# Recognizing a Bacteroides acyl carrier protein with an antibody Fv

A surface that mixes exposed hydrophobic side chains with carboxylates poses an awkward chemical problem. A partner gains by shielding the nonpolar groups from water, but pays for taking water away from the charges. The target here, an acyl carrier protein from Bacteroides, presented such a surface.

Target sequence: MDIKCEIISVIARTLNVEESVITMEMAAGDIEQWDSMGNVAILTTIENELNVDFPVEDLFELNTVGSIVNKVIELKNV

Starting Fv: VH: QITLKESGPTLVKPTQTLTLTCTFSGFSLSDPDVIISWIRQPPGKALEWLALILANDLVINNPSLKSRLTVTKDTSKNQVVLTMTNMDPVDTATYYCARFEIGISFVYWGQGTLVTVSS VL: DIQMTQSPSSLSTSVGDRVTITCRASQGIYKGLAWYQQKPGKAPKLLIYEASSLQSGVASRFSGSGSGTDFTFTISSLQPEDVATYFCQQDGLFPFTFGQGTKLEIK

Predicted structure:
């Protein structure tokens, strides 16, 4: 499963929404469940399941599906 | 009974580094879902959220202050420590530590400690 | 950052009166809003969370309503012990932000 598909799966499971509603442009604040603690839960689940460590300073910037996908791709290539 | 207590200096000179300690009783920092935050209130002004630290040691800082803040915890002493560099008179405030409860908000607060920044 | 604007900034009324305070967020936060009471020299006390849920141990005369950007806090019948500053706080998005407060006094 590619990284984009894995990220969408984590977001959908964490927020308890269907994968089909998730787009690359979707962001924290776009749905009720994706609030401040929801974003933390998404990012920490990704760290655990995909074995990456997000820099702390990026947590405020890692708030769209696209930004999360791109960051995970970057971290995996290092 | 859950209690939090702030301790540290009450007077700091401009440019100095502030170090405040929050000490807890009634729960352990090693307990799951413990989230501790620092919040300050300048005299007569709104509260300002500074940072929080999660049970997994992740720290989230207010972006407006992120270069100045360090938050650490010492589980063995049941303490969380705030370090804030380059203090200025505008940083004069009552500093609180508080416990955030997911799905609720800040339920448990320390009594607060007034820190005055003055020459 | 989400700005929280409260109205009024101060209010003076009588015991038994209904008190209404409003809070507006600069952008949508769904129901991620709390109301606090703060007495001089004391830490804030949480009254209402998630816009309308009453915190445990808080008197039933306190209530909250609203969603999105416009929120209302109500004291149904003011009591002498309710003299305090009241403020809202949003936790819908980081960073958490607070309203400037409403100072409540009794005539």
């Amino acid at each position: 499963m590619d990284i984009k598909c894995e990220i969408i799966s984590v977001i959908a499971r964490t927020l308890n929404v269907e994968e089909s509603v998730i787009t690359m442009e979707m962001a924290a604040g776009d749905i009720e469940q994706w609030d401040s603690m929801g974003n933390v839960a998404i990012l920490t689940t990704i760290e655990n399941e995909l074995n990456v460590d997000f820099p702390v300073e990026d947590l405020f910037e890692l708030n769209t599906v696209g930004s999360i996908v791109n960051k995970v791709i970057e971290l995996k290539n290092v | 009974q859950i209690t939090l207590k702030e301790s540290g200096p009450t007077l700091v000179k401009p440019t100095q580094t502030l170090t405040l300690t929050c000490t807890f009783s009634g729960f352990s920092l090693s307990d799951p879902d413990v989230i501790i935050s620092w919040i300050r209130q300048p005299p007569g002004k709104a509260l300002e959220w500074l940072a929080l630290i999660l049970a997994n040691d992740l720290v989230i800082n207010n972006p407006s202050l992120k270069s100045r803040l360090t938050v650490t915890k010492d589980t063995s002493k049941n303490q969380v420590v705030l370090t804030m560099t380059n203090m200025d008179p505008v940083d004069t405030a009552t500093y609180y530590c508080a416990r955030f409860e997911i799905g609720i908000s800040f339920v448990y607060w320390g009594q607060g400690t007034l820190v005055t920044v003055s020459s | 950052d989400i700005q929280m604007t409260q109205s009024p900034s101060s209010l003076s009324t009588s015991v038994g009166d209904r008190v209404t305070i409003t809070c507006r967020a600069s952008q949508g936060i769904y129901k991620g809003l709390a109301w606090y009471q703060q007495k001089p020299g004391k830490a804030p006390k949480l009254l209402i969370y998630e816009a309308s849920s009453l915190q445990s141990g808080v008197a039933s005369r306190f209530s909250g309503s609203g969603s999105g950007t416009d929120f209302t806090f109500t004291i149904s019948s003011l009591q002498p012990e309710d003299v305090a500053t009241y403020f809202c706080q949003q936790d819908g998005l980081f960073p958490f932000t607070f309203g400037q407060g409403t100072k409540l006094e009794i005539k």

Nothing was measured in a laboratory: every structure was predicted, and every effect was judged from the modelled interface. Numbering is sequential along each chain. Binder residues carry the label VH or VL, and all others belong to the target.

Initially, target Phe60 lay against VH Trp49, Ile60 and Pro63 and against VL Phe94 and Pro95. Target Met37 met VH Ile35 and Phe100, while target Ser36 was hydrogen-bonded to the backbone of VL Asp91 and Gly92. Each round applied swaps to the working design, the best found up to then, and was compared with it.

## The helical face around target Met37, Leu59 and Phe60

Round 1 combined VH L58K with VH F100E and underperformed severely in silico. VH Leu58 had rested on Leu59, and VH Phe100 on Met37, but the variant could not be placed reliably. Putting charge against nonpolar surface may have been costly, though neither swap could be blamed individually.

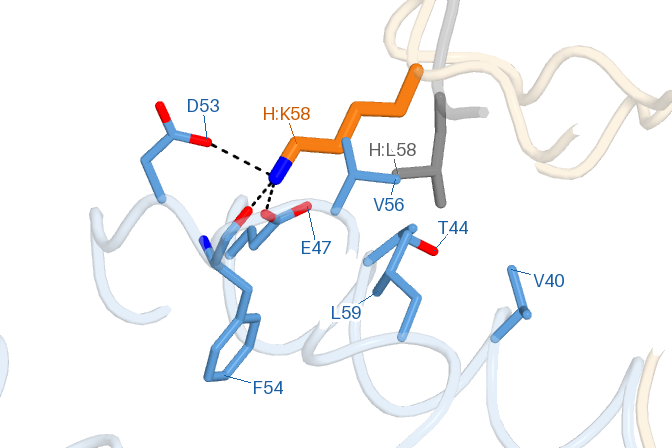
VH L58K near target Glu47, Asp53 and Leu59, with the old side chain gray, the new one orange and target residues blue. Dashes in these pictures mark polar contacts in a single prediction; the text goes by what most predictions agree on, which may be fewer bonds.

Round 2, VL F94Y with VL F96V, was strongly disfavored by the calculation. In CDR-L3, VL Phe94 had spanned Ser36, Val40 and Phe60, while VL Phe96 grazed Ser36 and Met37. No dependable complex emerged. A buried hydroxyl or the gap left by a lost ring could have been responsible.

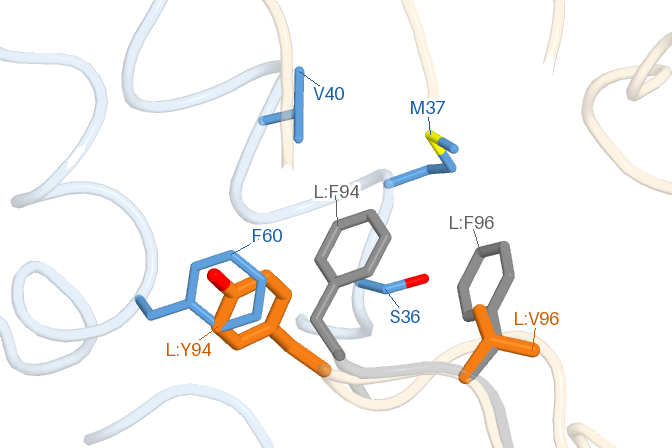
VL F94Y and F96V, laid onto the earlier pose, beside target Ser36, Met37, Val40 and Phe60.

For round 3, VH L52P with VH F100I, the predicted effect was strongly negative, and the binding geometry became uncertain. VH Leu52 had only brushed Met37, but proline may have distorted CDR-H2. Isoleucine also removed the flat ring that CDR-H3 had laid on that methionine.

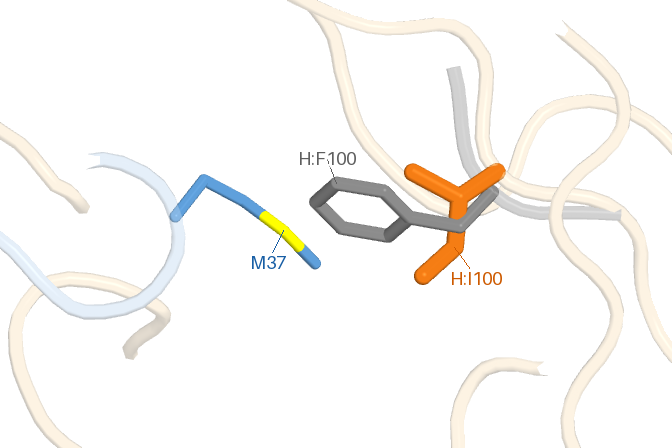
VH F100I, laid onto the earlier pose, beside target Met37.

Round 4 brought together VH L58Y, VH N61V and VL L93E, and underperformed badly in silico. The original residues had respectively contacted Leu59, skimmed Phe60 and leaned on Ala28. With no trustworthy pose, the effects of added bulk and added charge could not be separated.

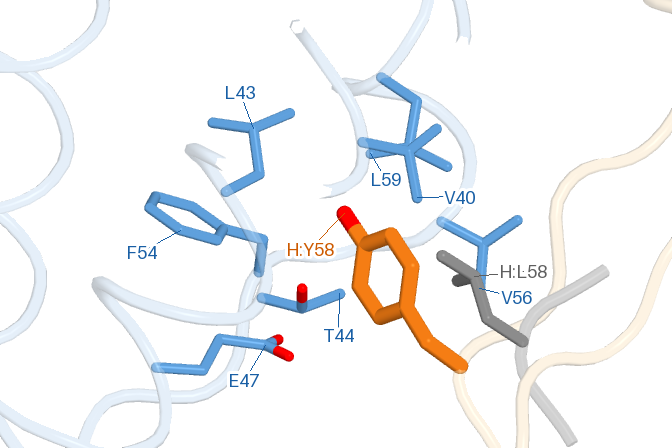
VH L58Y among target Val40, Thr44, Glu47 and Leu59.

In round 5, VH I60L with VL D91I was heavily disfavored by the calculation. VH Ile60 had pressed against target Phe60, and VL Asp91 had bonded to Ser36 through its backbone. Both contacts could in principle have survived, so they did not explain why the variant found no settled position.

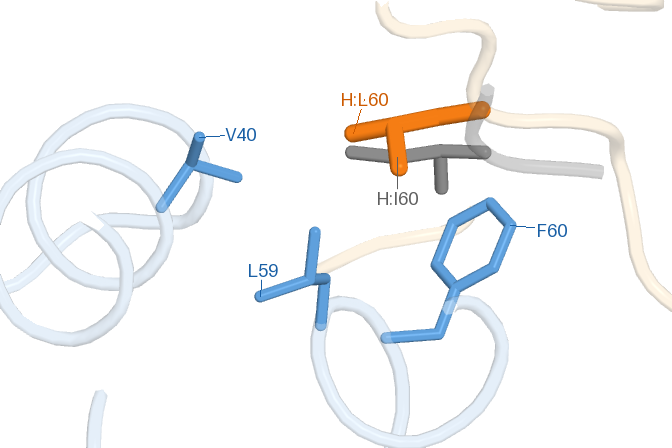
VH I60L beside target Val40, Leu59 and Phe60.

Round 6 paired VH L58F with VH F100I, and the predicted effect was negative. The residues that had faced Leu59 and Met37 stayed hydrophobic, yet the complex was poorly defined. Shape apparently mattered as well as nonpolar character.

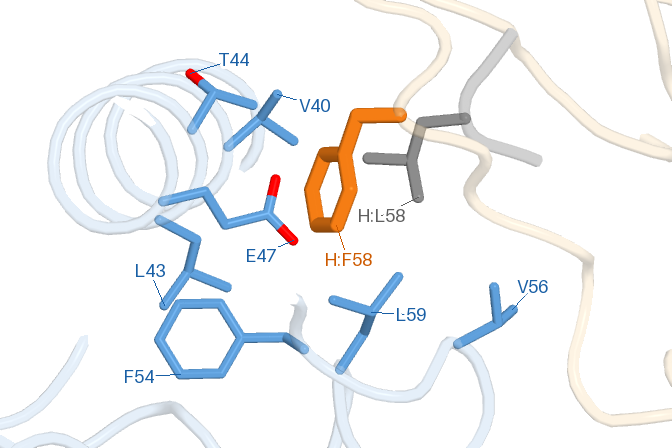
VH L58F among target Val40, Phe54, Val56 and Leu59.

Round 7, VH N61L with VL F94L, was about neutral in silico and was not kept. VH position 61 remained at the fringe of Phe60. VL Leu94 held Ser36 and Phe60 but released Val40, while VH Ile60 gained Val40 and Leu59, perhaps in compensation. VH Ile35 left Met37, and VL Glu50 approached the like-charged Glu32.

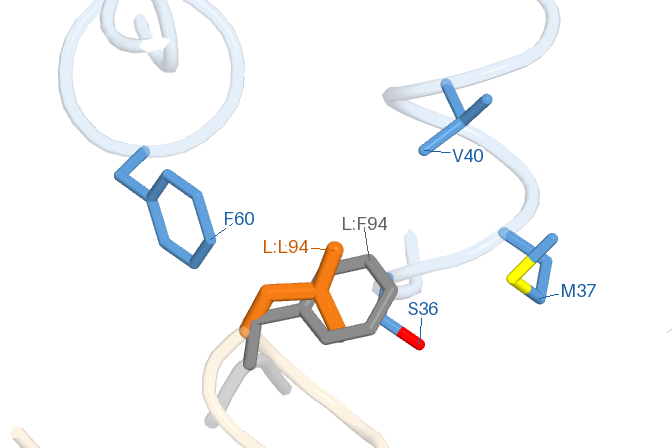
VL F94L beside target Ser36, Met37, Val40 and Phe60.

## CDR-L1 and the target loop around Asp30

Round 8 made the single swap VL Y30T, which outperformed the starting Fv in silico and entered the working design. Threonine kept the packing on Ile31 and Glu32 but gave up tyrosine's hydrogen bond to the Asp30 backbone. VH Ile35 lost Met37, and VL Glu50 came close to another acid, Asp35. These contacts did not explain the gain.

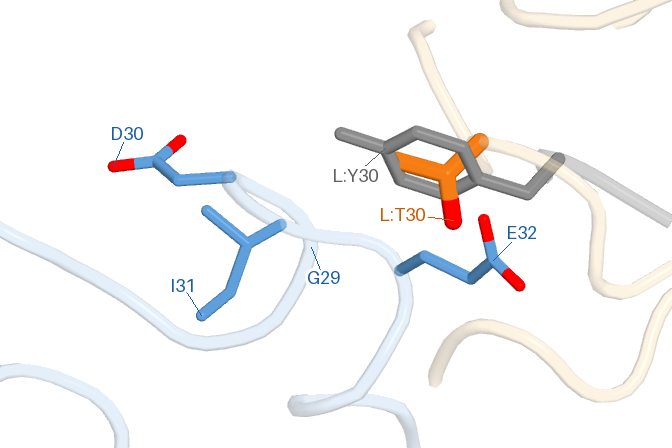
VL Y30T beside target Gly29, Asp30, Ile31 and Glu32.

## The surroundings of target Ser36, Met37 and Val40

Round 9 introduced VH N61D and VH F100E, with a strongly negative predicted effect. One acid replaced a marginal neighbor of Phe60, the other replaced the ring on Met37, and no credible pose remained. Carboxylates probably suited neither these nonpolar residues nor the target's net negative charge.

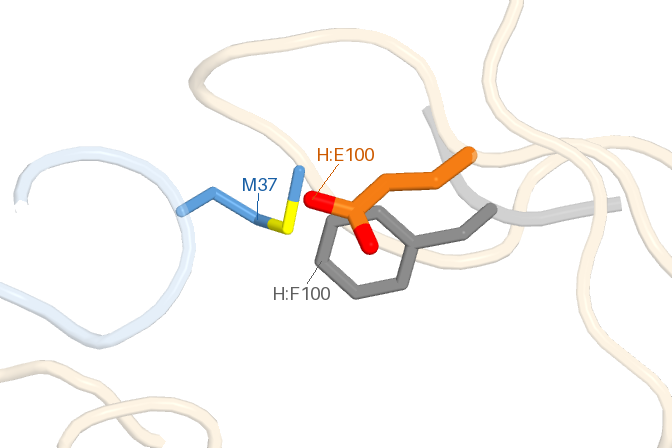
VH F100E beside target Met37.

The swaps of round 10, VH L54I and VH F100I, were sharply disfavored by the calculation. VH Leu54 had lightly touched Met37 and Val40, and the variant's placement was unreliable. Every loss of VH Phe100 had now fared poorly, which implicated its packing on Met37, although it was never changed alone.

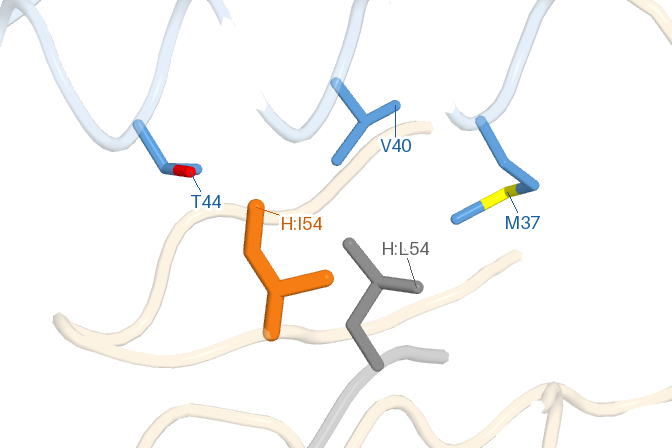
VH L54I beside target Met37, Val40 and Thr44.

Round 11 combined VL G28F, F94R and F96W, and greatly underperformed in silico. VL Gly28 and Phe96 had made only glancing contact with target Gly29 and Ser36, respectively. The new contacts were indeterminate, but a charge in place of VL Phe94, beside Val40 and Phe60, was a plausible liability, as was the extra bulk.

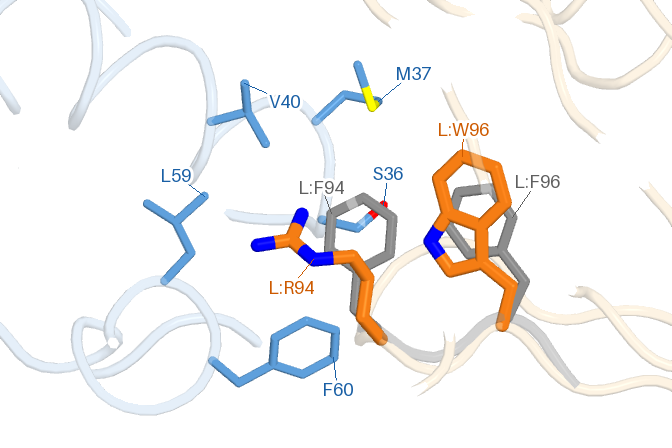
VL F94R and F96W, laid onto the earlier pose, near target Ser36, Val40 and Phe60.

In round 12, VH L54G alone had a strongly negative predicted effect. Although the leucine had scarcely reached Met37 and Val40, the complex was no longer well defined without it. It may have supported neighboring side chains, or glycine may have loosened CDR-H2.

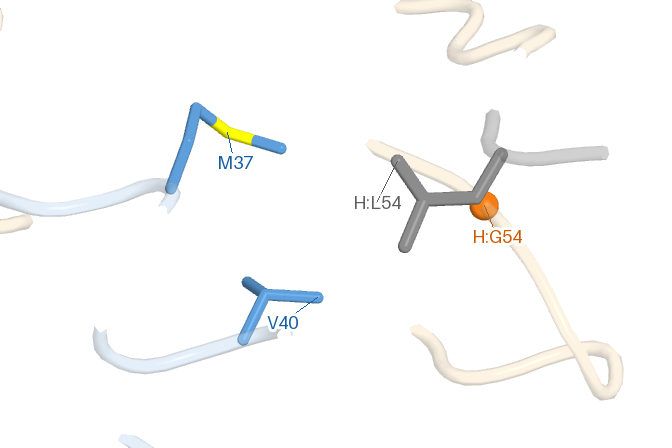
VH L54G beside target Met37 and Val40.

Round 13, the lone swap VL F96I, was strongly disfavored by the calculation. The ring had grazed Ser36, whereas isoleucine made no lasting target contact. VL Thr30 lost Ile31, although VL Asp91 gained a main-chain hydrogen bond to the Ser36 backbone. Such modest changes suggested that the ring mainly helped to shape the binding surface.

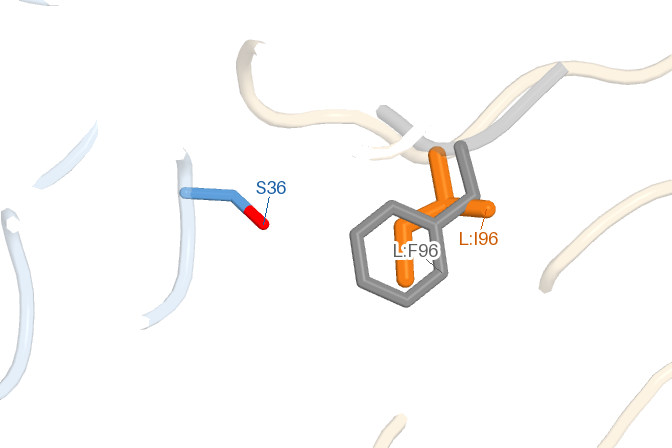
VL F96I beside target Ser36.

## The rim near target Asp35 and Glu47

Round 14 joined VL G32R to VL G92L, and the predicted effect was positive. VL Gly32 had made no persistent contact, but arginine packed against Asp35 and formed a salt bridge with it. VL Leu92 preserved the backbone bond to Ser36 and added packing on Gly29 and Asp35.

Nearby, VL Glu50 no longer crowded Asp35, and VL Thr30 shifted from Ile31 and Glu32 to Gly29. VH Ile35 and VH Leu54 settled on Met37. Better charge pairing and fuller packing may both have helped, and the two swaps were carried forward.

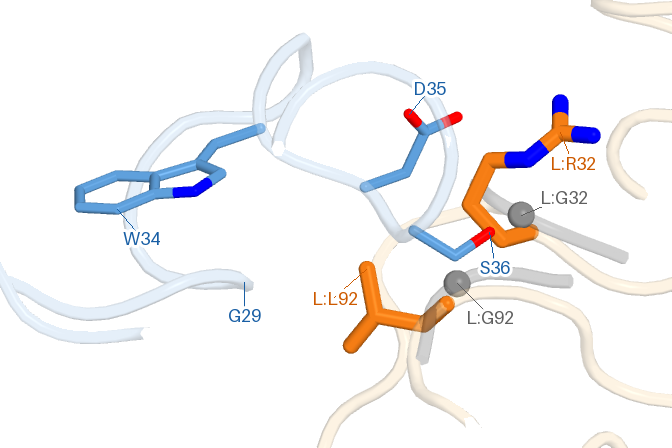
VL G92L and G32R near target Gly29, Asp35 and Ser36.

Round 15, VH L58R with VL D91Y, underperformed in silico. VH Arg58 retained Leu59 and added a salt bridge to Glu47, VL Tyr91 kept the backbone bond to Ser36, and VL Arg32 gained a bond to the backbone of target Glu32. The contacts offered no clear reason for the decline, so a new salt bridge was no guarantee of improvement.

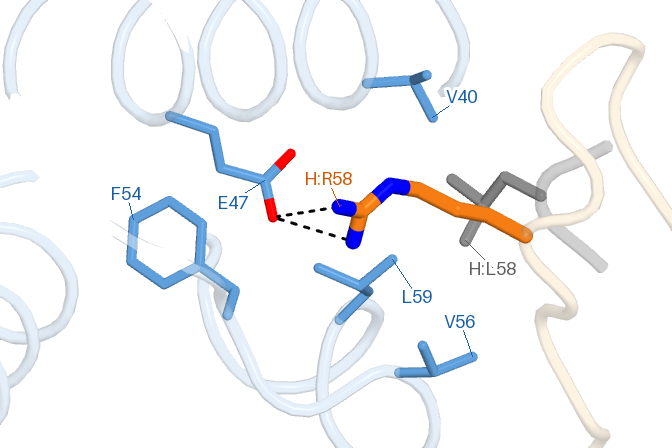
VH L58R near target Glu47, Phe54 and Leu59.

In round 16, VL L93V was disfavored by the calculation. Leucine by then touched Ala28 and Ser36 only faintly, as did valine. The contacts left the result unexplained, though a β-branched residue may have suited the loop less well.

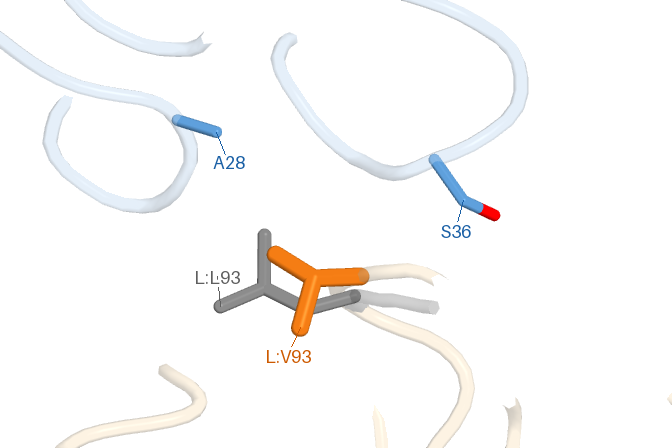
VL L93V beside target Ala28 and Ser36.

Round 17 comprised VH L58K, VH V59T and VL T30Y, and outperformed the working design in silico, so all three were kept. VH Lys58 still lay on Leu59, but also formed salt bridges with Glu47 and Asp53 and a hydrogen bond to the Phe54 backbone. VH Thr59 skimmed Val56, as valine had, and also target Leu59. The restored VL Tyr30 bonded to the Gly29 backbone and covered Ile31 and Glu32.

Elsewhere, VH Leu54 moved from Met37 to Val40, VH Ile35 lost Met37, and VL Leu93 regained Ala28. VL Arg32 traded packing on Asp35 for a bond to the backbone of target Glu32. Lysine's nonpolar stem and charged tip seemed well matched to the rim, although its contribution was not isolated. In hindsight, VH F100E was the likelier problem in round 1.

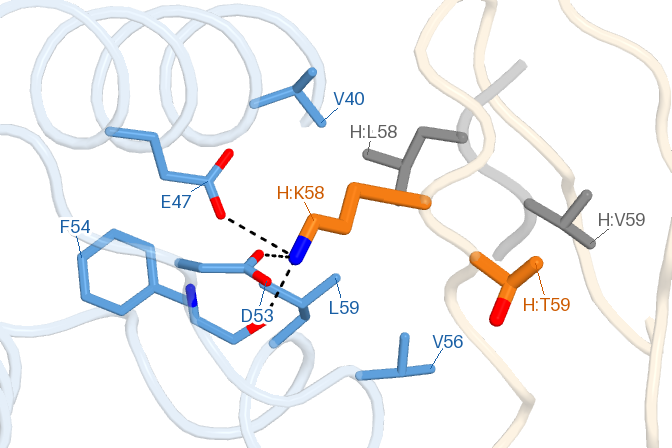
VH L58K and V59T near target Glu47, Asp53, Phe54, Val56 and Leu59.

Round 18 paired VH D57G with VL D91R, which the calculation favored, and both were adopted. VH position 57 had no stable target contact before or after. VL Arg91 maintained the backbone bond to Ser36 and added a salt bridge to Asp35. That bridge probably helped, but so might the removal of two negative charges from a binder facing an acidic protein.

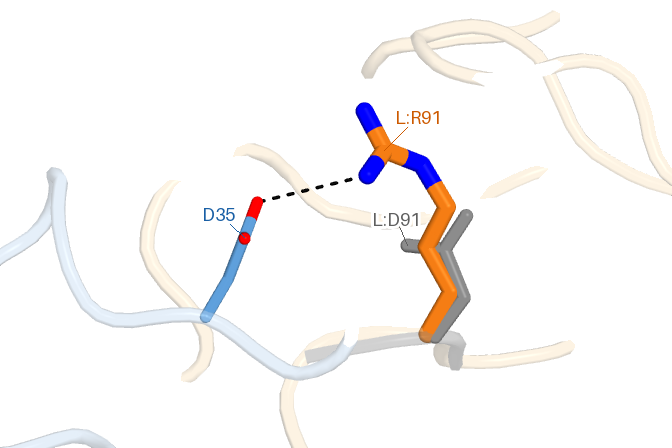
VL D91R beside target Asp35.

## The interface as a whole

The design from round 18 was the best overall, far outperforming the start in silico with a confidently predicted interface. It carried VH D57G, L58K and V59T with VL G32R, D91R and G92L, while VL position 30 had returned to tyrosine. Its model also showed VH Ile35 and VH Ile102 on Met37, and salt bridges from VH Lys66 to Glu61 and from VL Arg32 to target Glu32.

Final Fv: VH: QITLKESGPTLVKPTQTLTLTCTFSGFSLSDPDVIISWIRQPPGKALEWLALILANGKTINNPSLKSRLTVTKDTSKNQVVLTMTNMDPVDTATYYCARFEIGISFVYWGQGTLVTVSS VL: DIQMTQSPSSLSTSVGDRVTITCRASQGIYKRLAWYQQKPGKAPKLLIYEASSLQSGVASRFSGSGSGTDFTFTISSLQPEDVATYFCQQRLLFPFTFGQGTKLEIK

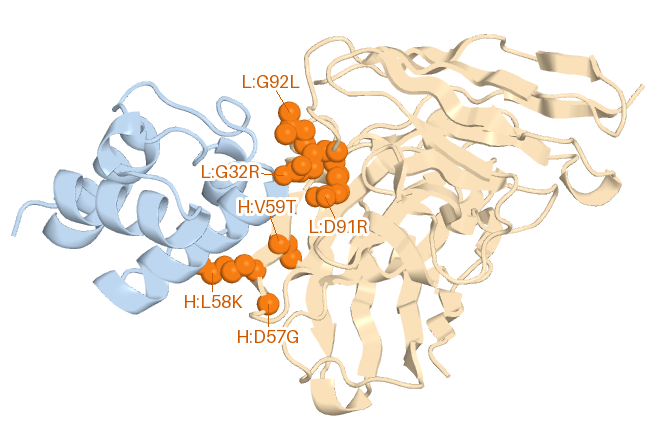
The final complex, with the target pale blue, the binder pale orange and side chains that differ from the start as orange spheres.

The predictions favored a hydrophobic center bordered by positive charge. At the center, that meant aromatic VH Phe100 on Met37, and nonpolar VH Ile60, VH Pro63, VL Phe94 and VL Pro95 around target Phe60. Leucine was tolerated at VL position 94 in one pairing. At the border, the favored designs set VL Arg32 and VL Arg91 against Asp35 and VH Lys58 against Glu47 and Asp53, while the backbone of VL positions 91 and 92 held Ser36.

The calculation disfavored variants that put charge into the center or added acids to the binding loops. It also disfavored trimming VH Leu54, VL Leu93 or VL Phe96, even when their direct contact with the target was slight.